The antibody Fv considered here covers a largely helical, glutamate-rich surface of the copper chaperone CopZ from Actinomycetes, along with neighbouring loops and a little strand. All structures and binding outcomes are computer predictions, not measurements.

Target sequence: MNTATYKVTGMTCNGCANKVKNLLSELDGVDAVEVDLAAGRATLRASRGIDEARVVETLEEAGYEAARA

Starting Fv: VH: QVQLVESGGGVVRPGRSLRLSCAASGFTIIDFNMNWVRQAPGKGLEWVAYILAKTNIVYYRDSVKGRFTISRDDSKNTLYLQMNSLRTEDTAVYYCARRIKLRVGVPLTPEGAEVWGLGTTVTVSS VL: DIVMTQSPLSLSVTPGEPASISCRSSQSVVIGGFYHLLDWYLQKPGHSPQLLIYLASNRDSGVPDRFSGSGSGTEYTLKISRVEAEDVGVYYCMQRRQSPRTFGQGTKLEIK

In silico complex, binder last:
């Protein structure tokens, strides 16, 4: 199971954290998403590997800044 | 004042190459998602390529994959589109565009607004 | 690819009257239940395109408030409350839910 953690800037409340979790969970191949609001981090698990390009694009086009942690 | 100026278009035969340039002023190109969009004569808009801010992550439409390369040079504040193996269907005006920059909880300002160049014309004909 | 279909393809409007342009996608352009990855553009005659509306309903900086967008799922609408002479041009919807980003075929707006 492949995992990756991203630093996500712009999550200021549980509502934002839930929105980030929802949009990342809809990416193809993503099995699970854990969001740590206090740390500003999202962790993705994917059995088929993680498309970092799609993750970063999806977050940035929704208004969140993202980088691999 | 934020501005994008394309250059490098011209008339070439099929199979030849061209390199388009898009010089940016009034902002730092690496901080924005940048793209190329083209428009064939009398036709609608067609997205060509996209490069993400602060990364070398790129996307292409299928019909140009392997032939076109989007890149940027931070020292020159310039976006490029290298076009190899040109075909007649690549004939179009090519626009450089700075994608709108959104941040949750931050009001949108002109500094984050989307900006387009004036375009440069590429004609591929035998 | 997601196919974007606009209607009408052309319309003529008396200055001061409203206009409405529809955009339908071949599949949903929503992600995360809330994000409508659908934008609207205007290309005025002889000019490059300009972004009007992002995320279905938000105006880009400097876009007049007579422009508004709405819709959900696969059906989206751009409205102009009072058409002005400067609004003449071709309007495009664009989806960015899936790569490649795709545009509608365009709607030409003219003044009567």
């Amino acid at each position: 199971m492949n995992t990756a953690t991203y630093k996500v800037t712009g999550m200021t409340c549980n509502g934002c954290a839930n929105k980030v979790k929802n949009l990342l969970s809809e990416l193809d191949g993503v099995d699970a998403v854990e969001v740590d609001l206090a740390a500003g981090r999202a962790t993705l698990r994917a059995s088929r590997g993680i498309d970092e390009a799609r993750v970063v694009e999806t977050l940035e086009e929704a208004g969140y800044e993202a980088a691999r942690a | 004042q934020v501005q994008l100026v394309e250059s490098g278009g011209g008339v070439v035969r099929p199979g030849r190459s061209l390199r388009l340039s898009c010089a940016a002023s009034g902002f730092t190109i690496i901080d924005f998602n940048m793209n190329w969009v083209r428009q064939a004569p009398g036709k609608g808009l067609e997205w060509v390529a996209y490069i993400l801010a602060k990364t070398n992550i790129v996307y292409y439409r299928d019909s140009v994959k392997g032939r076109f390369t989007i890149s940027r040079d931070d020292s020159k504040n310039t976006l490029y589109l290298q076009m190899n193996s040109l075909r007649t269907e690549d004939t179009a005006v090519y626009y450089c565009a700075r994608r709108i920059k959104l941040r949750v909880g931050v009001p949108l300002t002109p500094e984050g607004a989307e900006v387009w160049g004036l375009g440069t014309t590429v004609t591929v004909s035998s | 690819d997601i196919v974007m279909t606009q209607s009408p393809l052309s319309l003529s409007v008396t200055p001061g009257e409203p206009a409405s342009i529809s955009c339908r996608s071949s599949q949903s352009v929503v992600i995360g239940g809330f994000y409508h990855l659908l934008d609207w553009y205007l290309q005025k005659p002889g000019h490059s395109p300009q972004l009007l509306i992002y995320l279905a309903s938000n105006r880009d900086s400097g876009v007049p408030d007579r422009f508004s967008g709405s819709g959900s799922g696969t059906e989206y609408t751009l409205k102009i409350s009072r058409v002005e002479a400067e609004d003449v041009g071709v309007y495009y919807c664009m989806q960015r839910r899936q790569s490649p980003r795709t545009f509608g075929q365009g709607t030409k707006l003219e003044i009567k």

Numbering runs sequentially along each chain and follows no antibody scheme. Binder residues are marked heavy or light. Each mutant is made from, and compared with, the incumbent, the best design so far.

## Heavy V104P

Q: For predicted binding, is heavy V104P, in CDR-H3, an upgrade or a downgrade?

A: A downgrade. The valine rests against target Gly63 and Tyr64 and forms a backbone-to-backbone hydrogen bond with Gly63. Proline lacks an amide hydrogen and restricts the backbone, which may prevent that pairing, but the mutant cannot be placed reliably on the target.

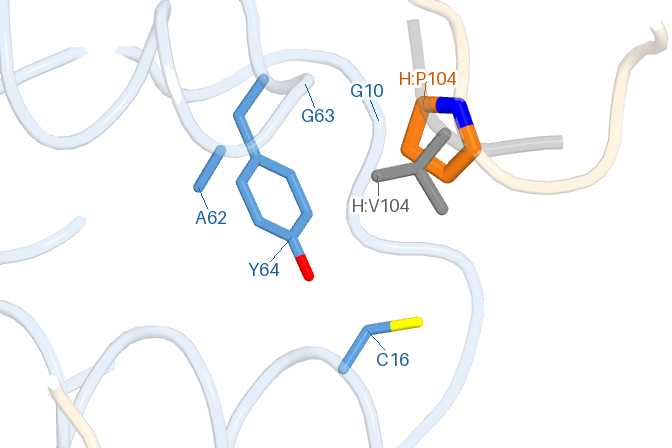
Heavy V104P, with the old side chain gray, the new one orange, and target residues including Gly63 and Tyr64 blue. Dashes in these pictures mark polar contacts in a single prediction; the description keeps to bonds found in a majority of the models.

## Heavy L52F

Q: Can heavy L52F, in CDR-H2, be regarded as beneficial for engaging the target?

A: No, it is predicted to be inconsequential. Phenylalanine keeps leucine's contacts with target Val56 and Glu57 and adds Ala53, while heavy Arg103 leaves target Glu65. The gain and loss may cancel.

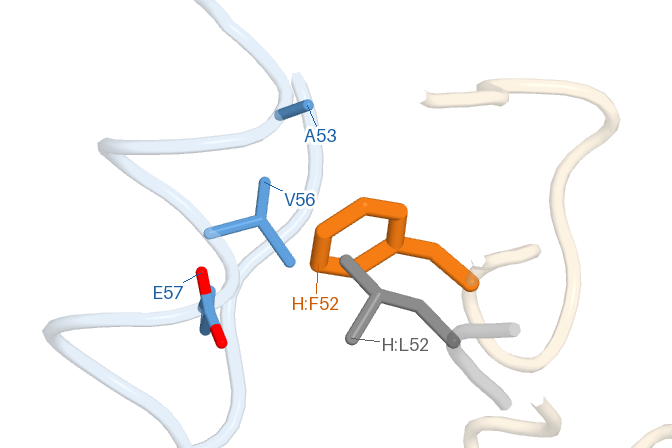
Heavy L52F beside target Ala53, Val56 and Glu57.

## Heavy I57Y

Q: Could you say whether heavy I57Y, in CDR-H2, is favourable for binding?

A: Yes, it is predicted to be favourable, and this mutant becomes the incumbent. Isoleucine touches only target Ala53. Tyrosine lies against Glu52, Ala53 and Val56 and hydrogen-bonds to Glu52. A broad ring with a polar tip probably suits this partly nonpolar, partly acidic stretch of helix.

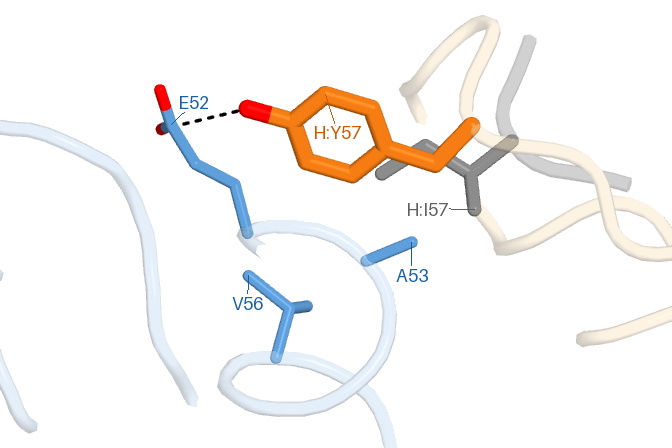
Heavy I57Y beside target Glu52, Ala53 and Val56.

## Heavy Y50E

Q: Which label fits heavy Y50E, in CDR-H2: beneficial, detrimental or neutral?

A: Detrimental to predicted binding. The incumbent's tyrosine leans on target Glu57 and hydrogen-bonds to it. Glutamate instead brings negative charge near target Glu57 and Glu61, so repulsion is a likely cause. Heavy Arg99 also loses its salt bridge and packing with Glu61, and heavy Leu52 parts from target Val56.

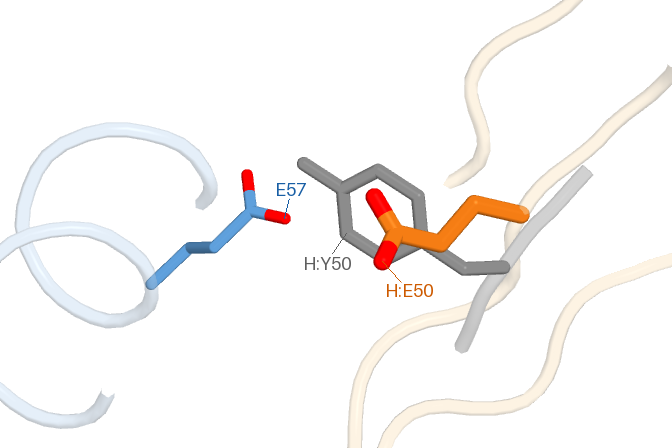
Heavy Y50E beside target Glu57.

## Heavy Y50I

Q: Is heavy Y50I, at the same position, an upgrade or a downgrade?

A: Neither; the prediction is a sideways move. Isoleucine gives up the hydrogen bond and only grazes target Glu57. That bond therefore looks dispensable, suggesting that glutamate's penalty comes more from its charge than from removing tyrosine.

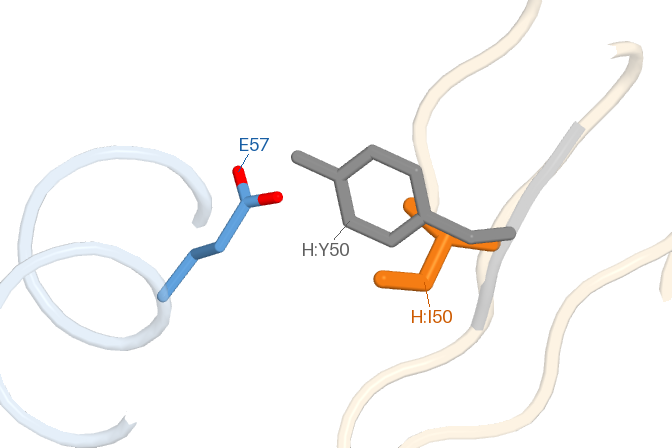
Heavy Y50I beside target Glu57.

## Light Y35L

Q: Can light Y35L, in CDR-L1, be considered beneficial for binding?

A: Yes, it is predicted to be beneficial, and it joins heavy I57Y in the incumbent. Both side chains touch target Leu23 and Ala62. Light Phe34 now reaches Leu23 too, although heavy Arg99 loses its packing against target Glu61. The smaller leucine may let the loop settle more snugly over this hydrophobic patch.

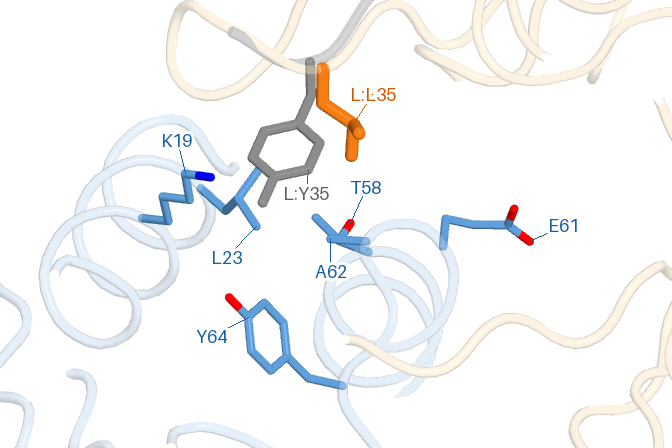
Light Y35L among target residues including Leu23, Glu61 and Ala62.

## Heavy V104P in a new background

Q: With those two mutations in place, would you call heavy V104P favourable?

A: No, it is unfavourable for computed binding. Proline retains valine's packing against target Gly63 and Tyr64, but the backbone hydrogen bond to Gly63 disappears, as does light Arg96's packing against target Glu61. Covering the same target residues apparently cannot replace the backbone pairing.

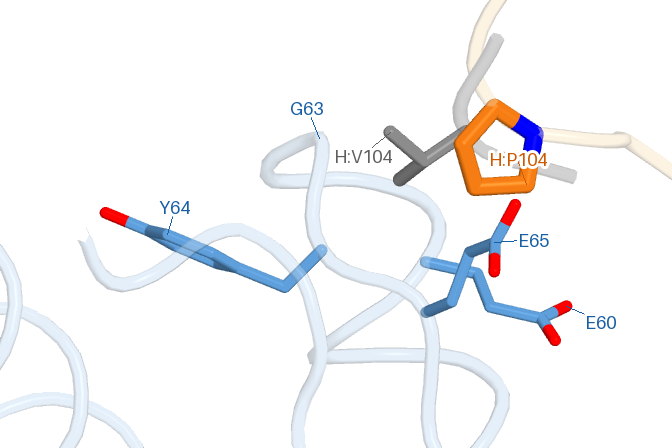
Heavy V104P near target Gly63 and Tyr64, with the old binder laid onto the new pose.

## Light G32M

Q: Is light G32M, in CDR-L1, best labelled beneficial, detrimental or neutral?

A: Detrimental, with a large predicted loss. Methionine keeps glycine's backbone hydrogen bond to target Glu26 and adds contacts with Lys19, Asn22 and Leu23, while light Phe34 loses its hold on Leu23. These contacts hardly explain so large a drop. The loop may need glycine's small size or backbone freedom.

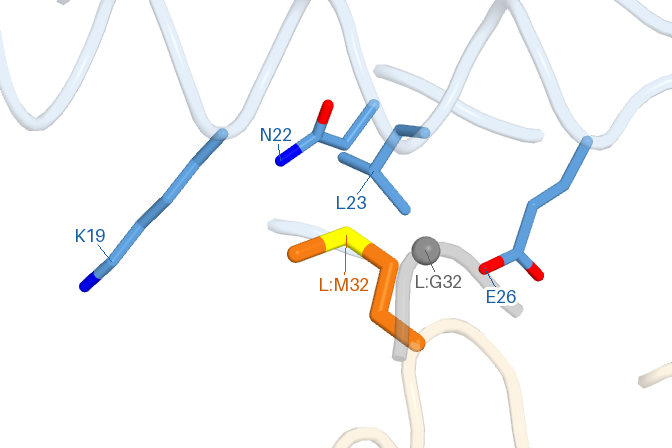
Light G32M beside target Lys19, Asn22, Leu23 and Glu26.

## Heavy K54R

Q: For binding the target, is heavy K54R, in CDR-H2, an upgrade or a downgrade?

A: Neither; it is modelled as a sideways move. Lysine forms a salt bridge with target Glu65, whereas arginine finds no lasting partner, and heavy Arg103 also slips off Glu65. These contacts seem to contribute little.

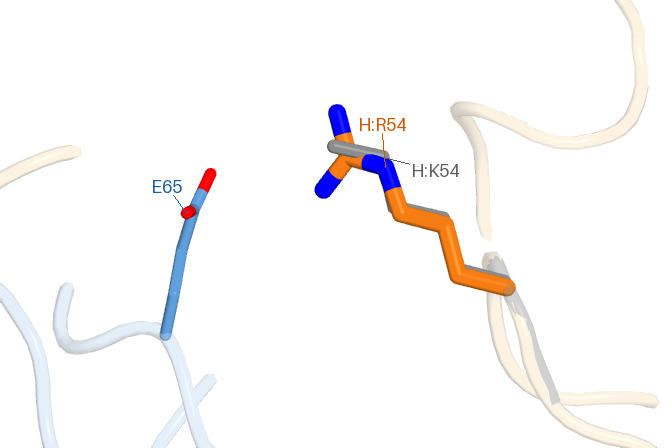
Heavy K54R with target Glu65.

## Heavy R99K

Q: Does heavy R99K, in CDR-H3, count as beneficial for engaging the target?

A: No, its predicted effect is inconsequential. Arginine's salt bridge with target Glu61 disappears, and lysine makes no persistent contact. Light Leu37 comes up against Glu61, which may compensate, or the bridge may simply be worth little.

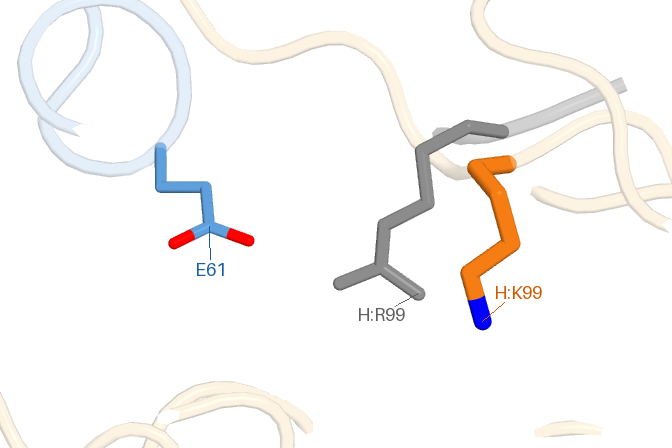
Heavy R99K with target Glu61.

## Heavy V104M

Q: Could you say whether heavy V104M is a favourable mutation?

A: It is predicted to be unfavourable. Packing shifts from target Gly63 and Tyr64 to Tyr64 and Glu65, and the backbone bond to Gly63 is lost. Heavy Tyr50 and Leu52 also lose packing against target Glu57, and heavy Tyr57 against target Ala53. Methionine has the amide hydrogen that proline lacks, so its length may break the same bond by displacing the heavy chain.

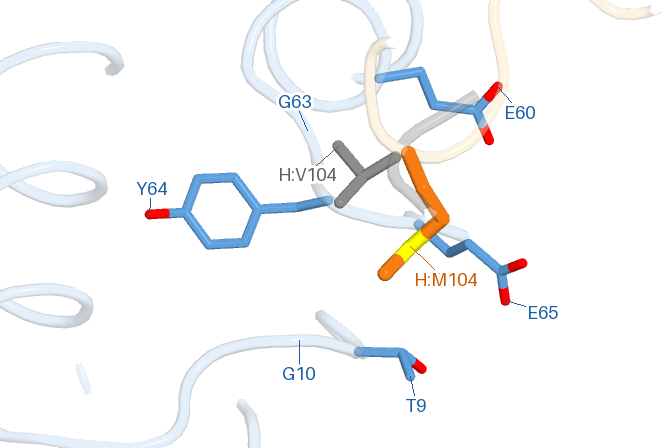
Heavy V104M near target Gly63, Tyr64 and Glu65, with the old binder laid onto the new pose.

## Light R96E

Q: Which label fits light R96E, in CDR-L3: beneficial, detrimental or neutral?

A: Neutral for predicted binding. Arginine lies against target Glu61 and forms a salt bridge with it. Glutamate loses both interactions and sits near the like charges of target Glu57 and Glu61, but gains a backbone hydrogen bond to target Arg54. That bond may offset the charge reversal.

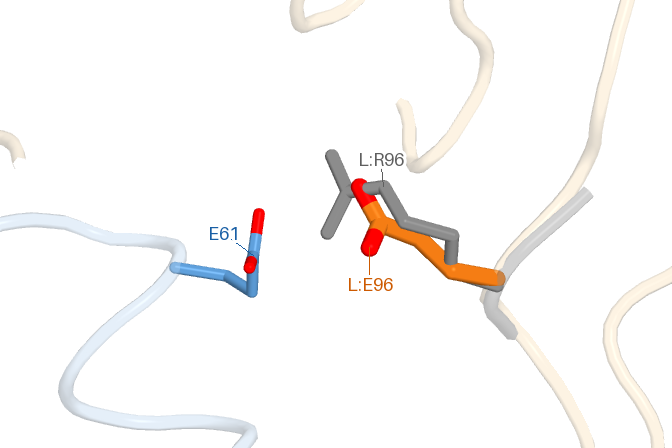
Light R96E beside target Glu61.

## Light R96L

Q: Is light R96L an upgrade or a downgrade for binding?

A: A predicted upgrade, and the incumbent takes it on. Leucine gives up the salt bridge but stays packed against target Glu61, now joined by light Leu37, and gains the backbone bond to target Arg54. Since glutamate also makes that bond, leucine's advantage plausibly lies in keeping the packing without adding repulsion.

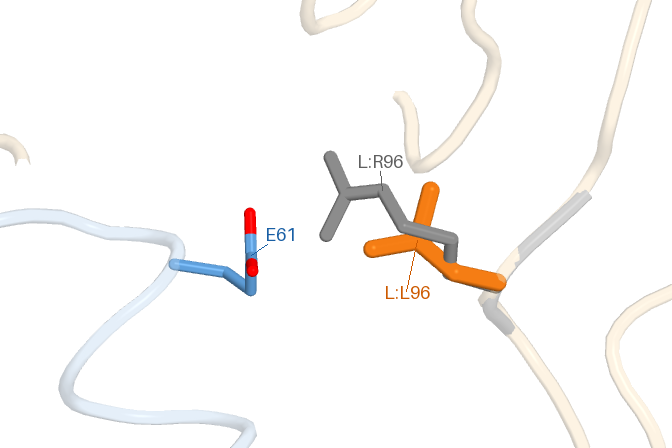
Light R96L beside target Glu61.

## Light Q98I

Q: Can light Q98I, in CDR-L3, be regarded as beneficial?

A: No, it is inconsequential for modelled binding. Glutamine and isoleucine both merely brush target Arg54, so the position is probably too peripheral for this swap to matter.

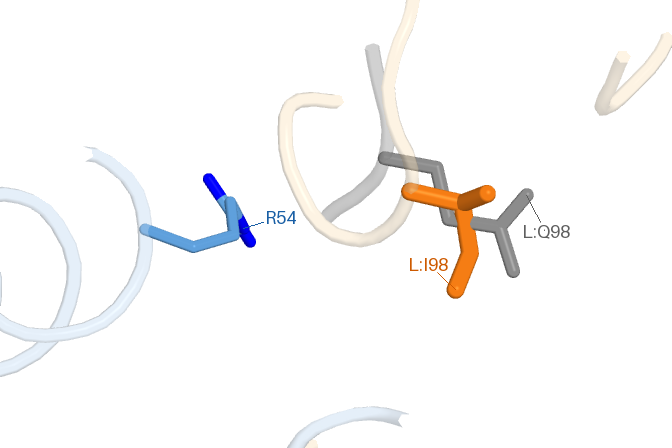
Light Q98I near target Arg54.

## Heavy L52K

Q: Would you call heavy L52K, in CDR-H2, favourable for binding?

A: No, it is predicted to be strongly unfavourable. The incumbent's leucine covers target Ala53, Val56 and Glu57. Lysine keeps the latter two and gains a salt bridge with target Glu60, but loses Ala53. Since phenylalanine is tolerated here, the likely cost is stripping water from a charged group beside a nonpolar patch, which the bridge does not repay.

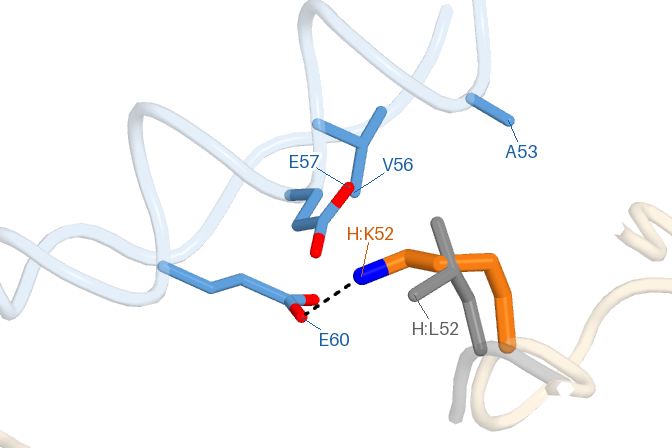
Heavy L52K beside target Ala53, Val56, Glu57 and Glu60.

## What CopZ wants from a binder

The best design carries heavy I57Y, light Y35L and light R96L, and its predicted binding is far better than the starting Fv's, with a confidently modelled interface.

Final Fv: VH: QVQLVESGGGVVRPGRSLRLSCAASGFTIIDFNMNWVRQAPGKGLEWVAYILAKTNYVYYRDSVKGRFTISRDDSKNTLYLQMNSLRTEDTAVYYCARRIKLRVGVPLTPEGAEVWGLGTTVTVSS VL: DIVMTQSPLSLSVTPGEPASISCRSSQSVVIGGFLHLLDWYLQKPGHSPQLLIYLASNRDSGVPDRFSGSGSGTEYTLKISRVEAEDVGVYYCMQLRQSPRTFGQGTKLEIK

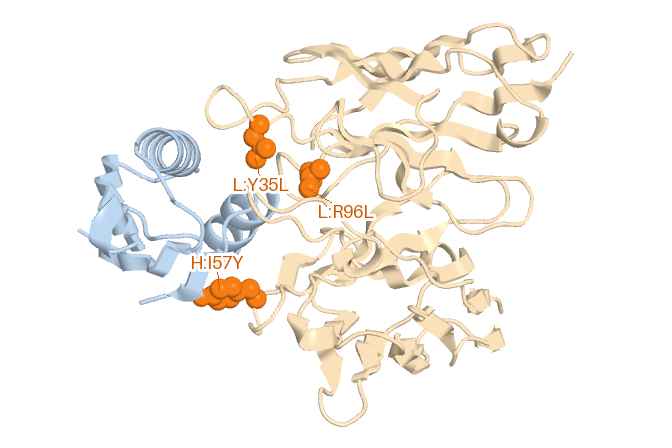
The final complex, with the target pale blue, the binder pale orange and the mutated side chains as orange spheres.

Although this surface is acidic, the predictions favour close packing over positive charge. Along the target helix from Glu52 to Glu57, they favour tyrosine at heavy 57 and a hydrophobic residue at heavy 52. Leucine suits light 35, against target Leu23 and Ala62, and light 96, against target Glu61. Valine at heavy 104 and glycine at light 32, which make backbone hydrogen bonds to target Gly63 and Glu26 respectively, are best retained. Heavy 54, heavy 99 and light 98 tolerate the substitutions tried, and heavy 50 accepts isoleucine as well as tyrosine.

The predictions disfavour negative charge at heavy 50, lysine at heavy 52, bulk at light 32, and proline or methionine at heavy 104.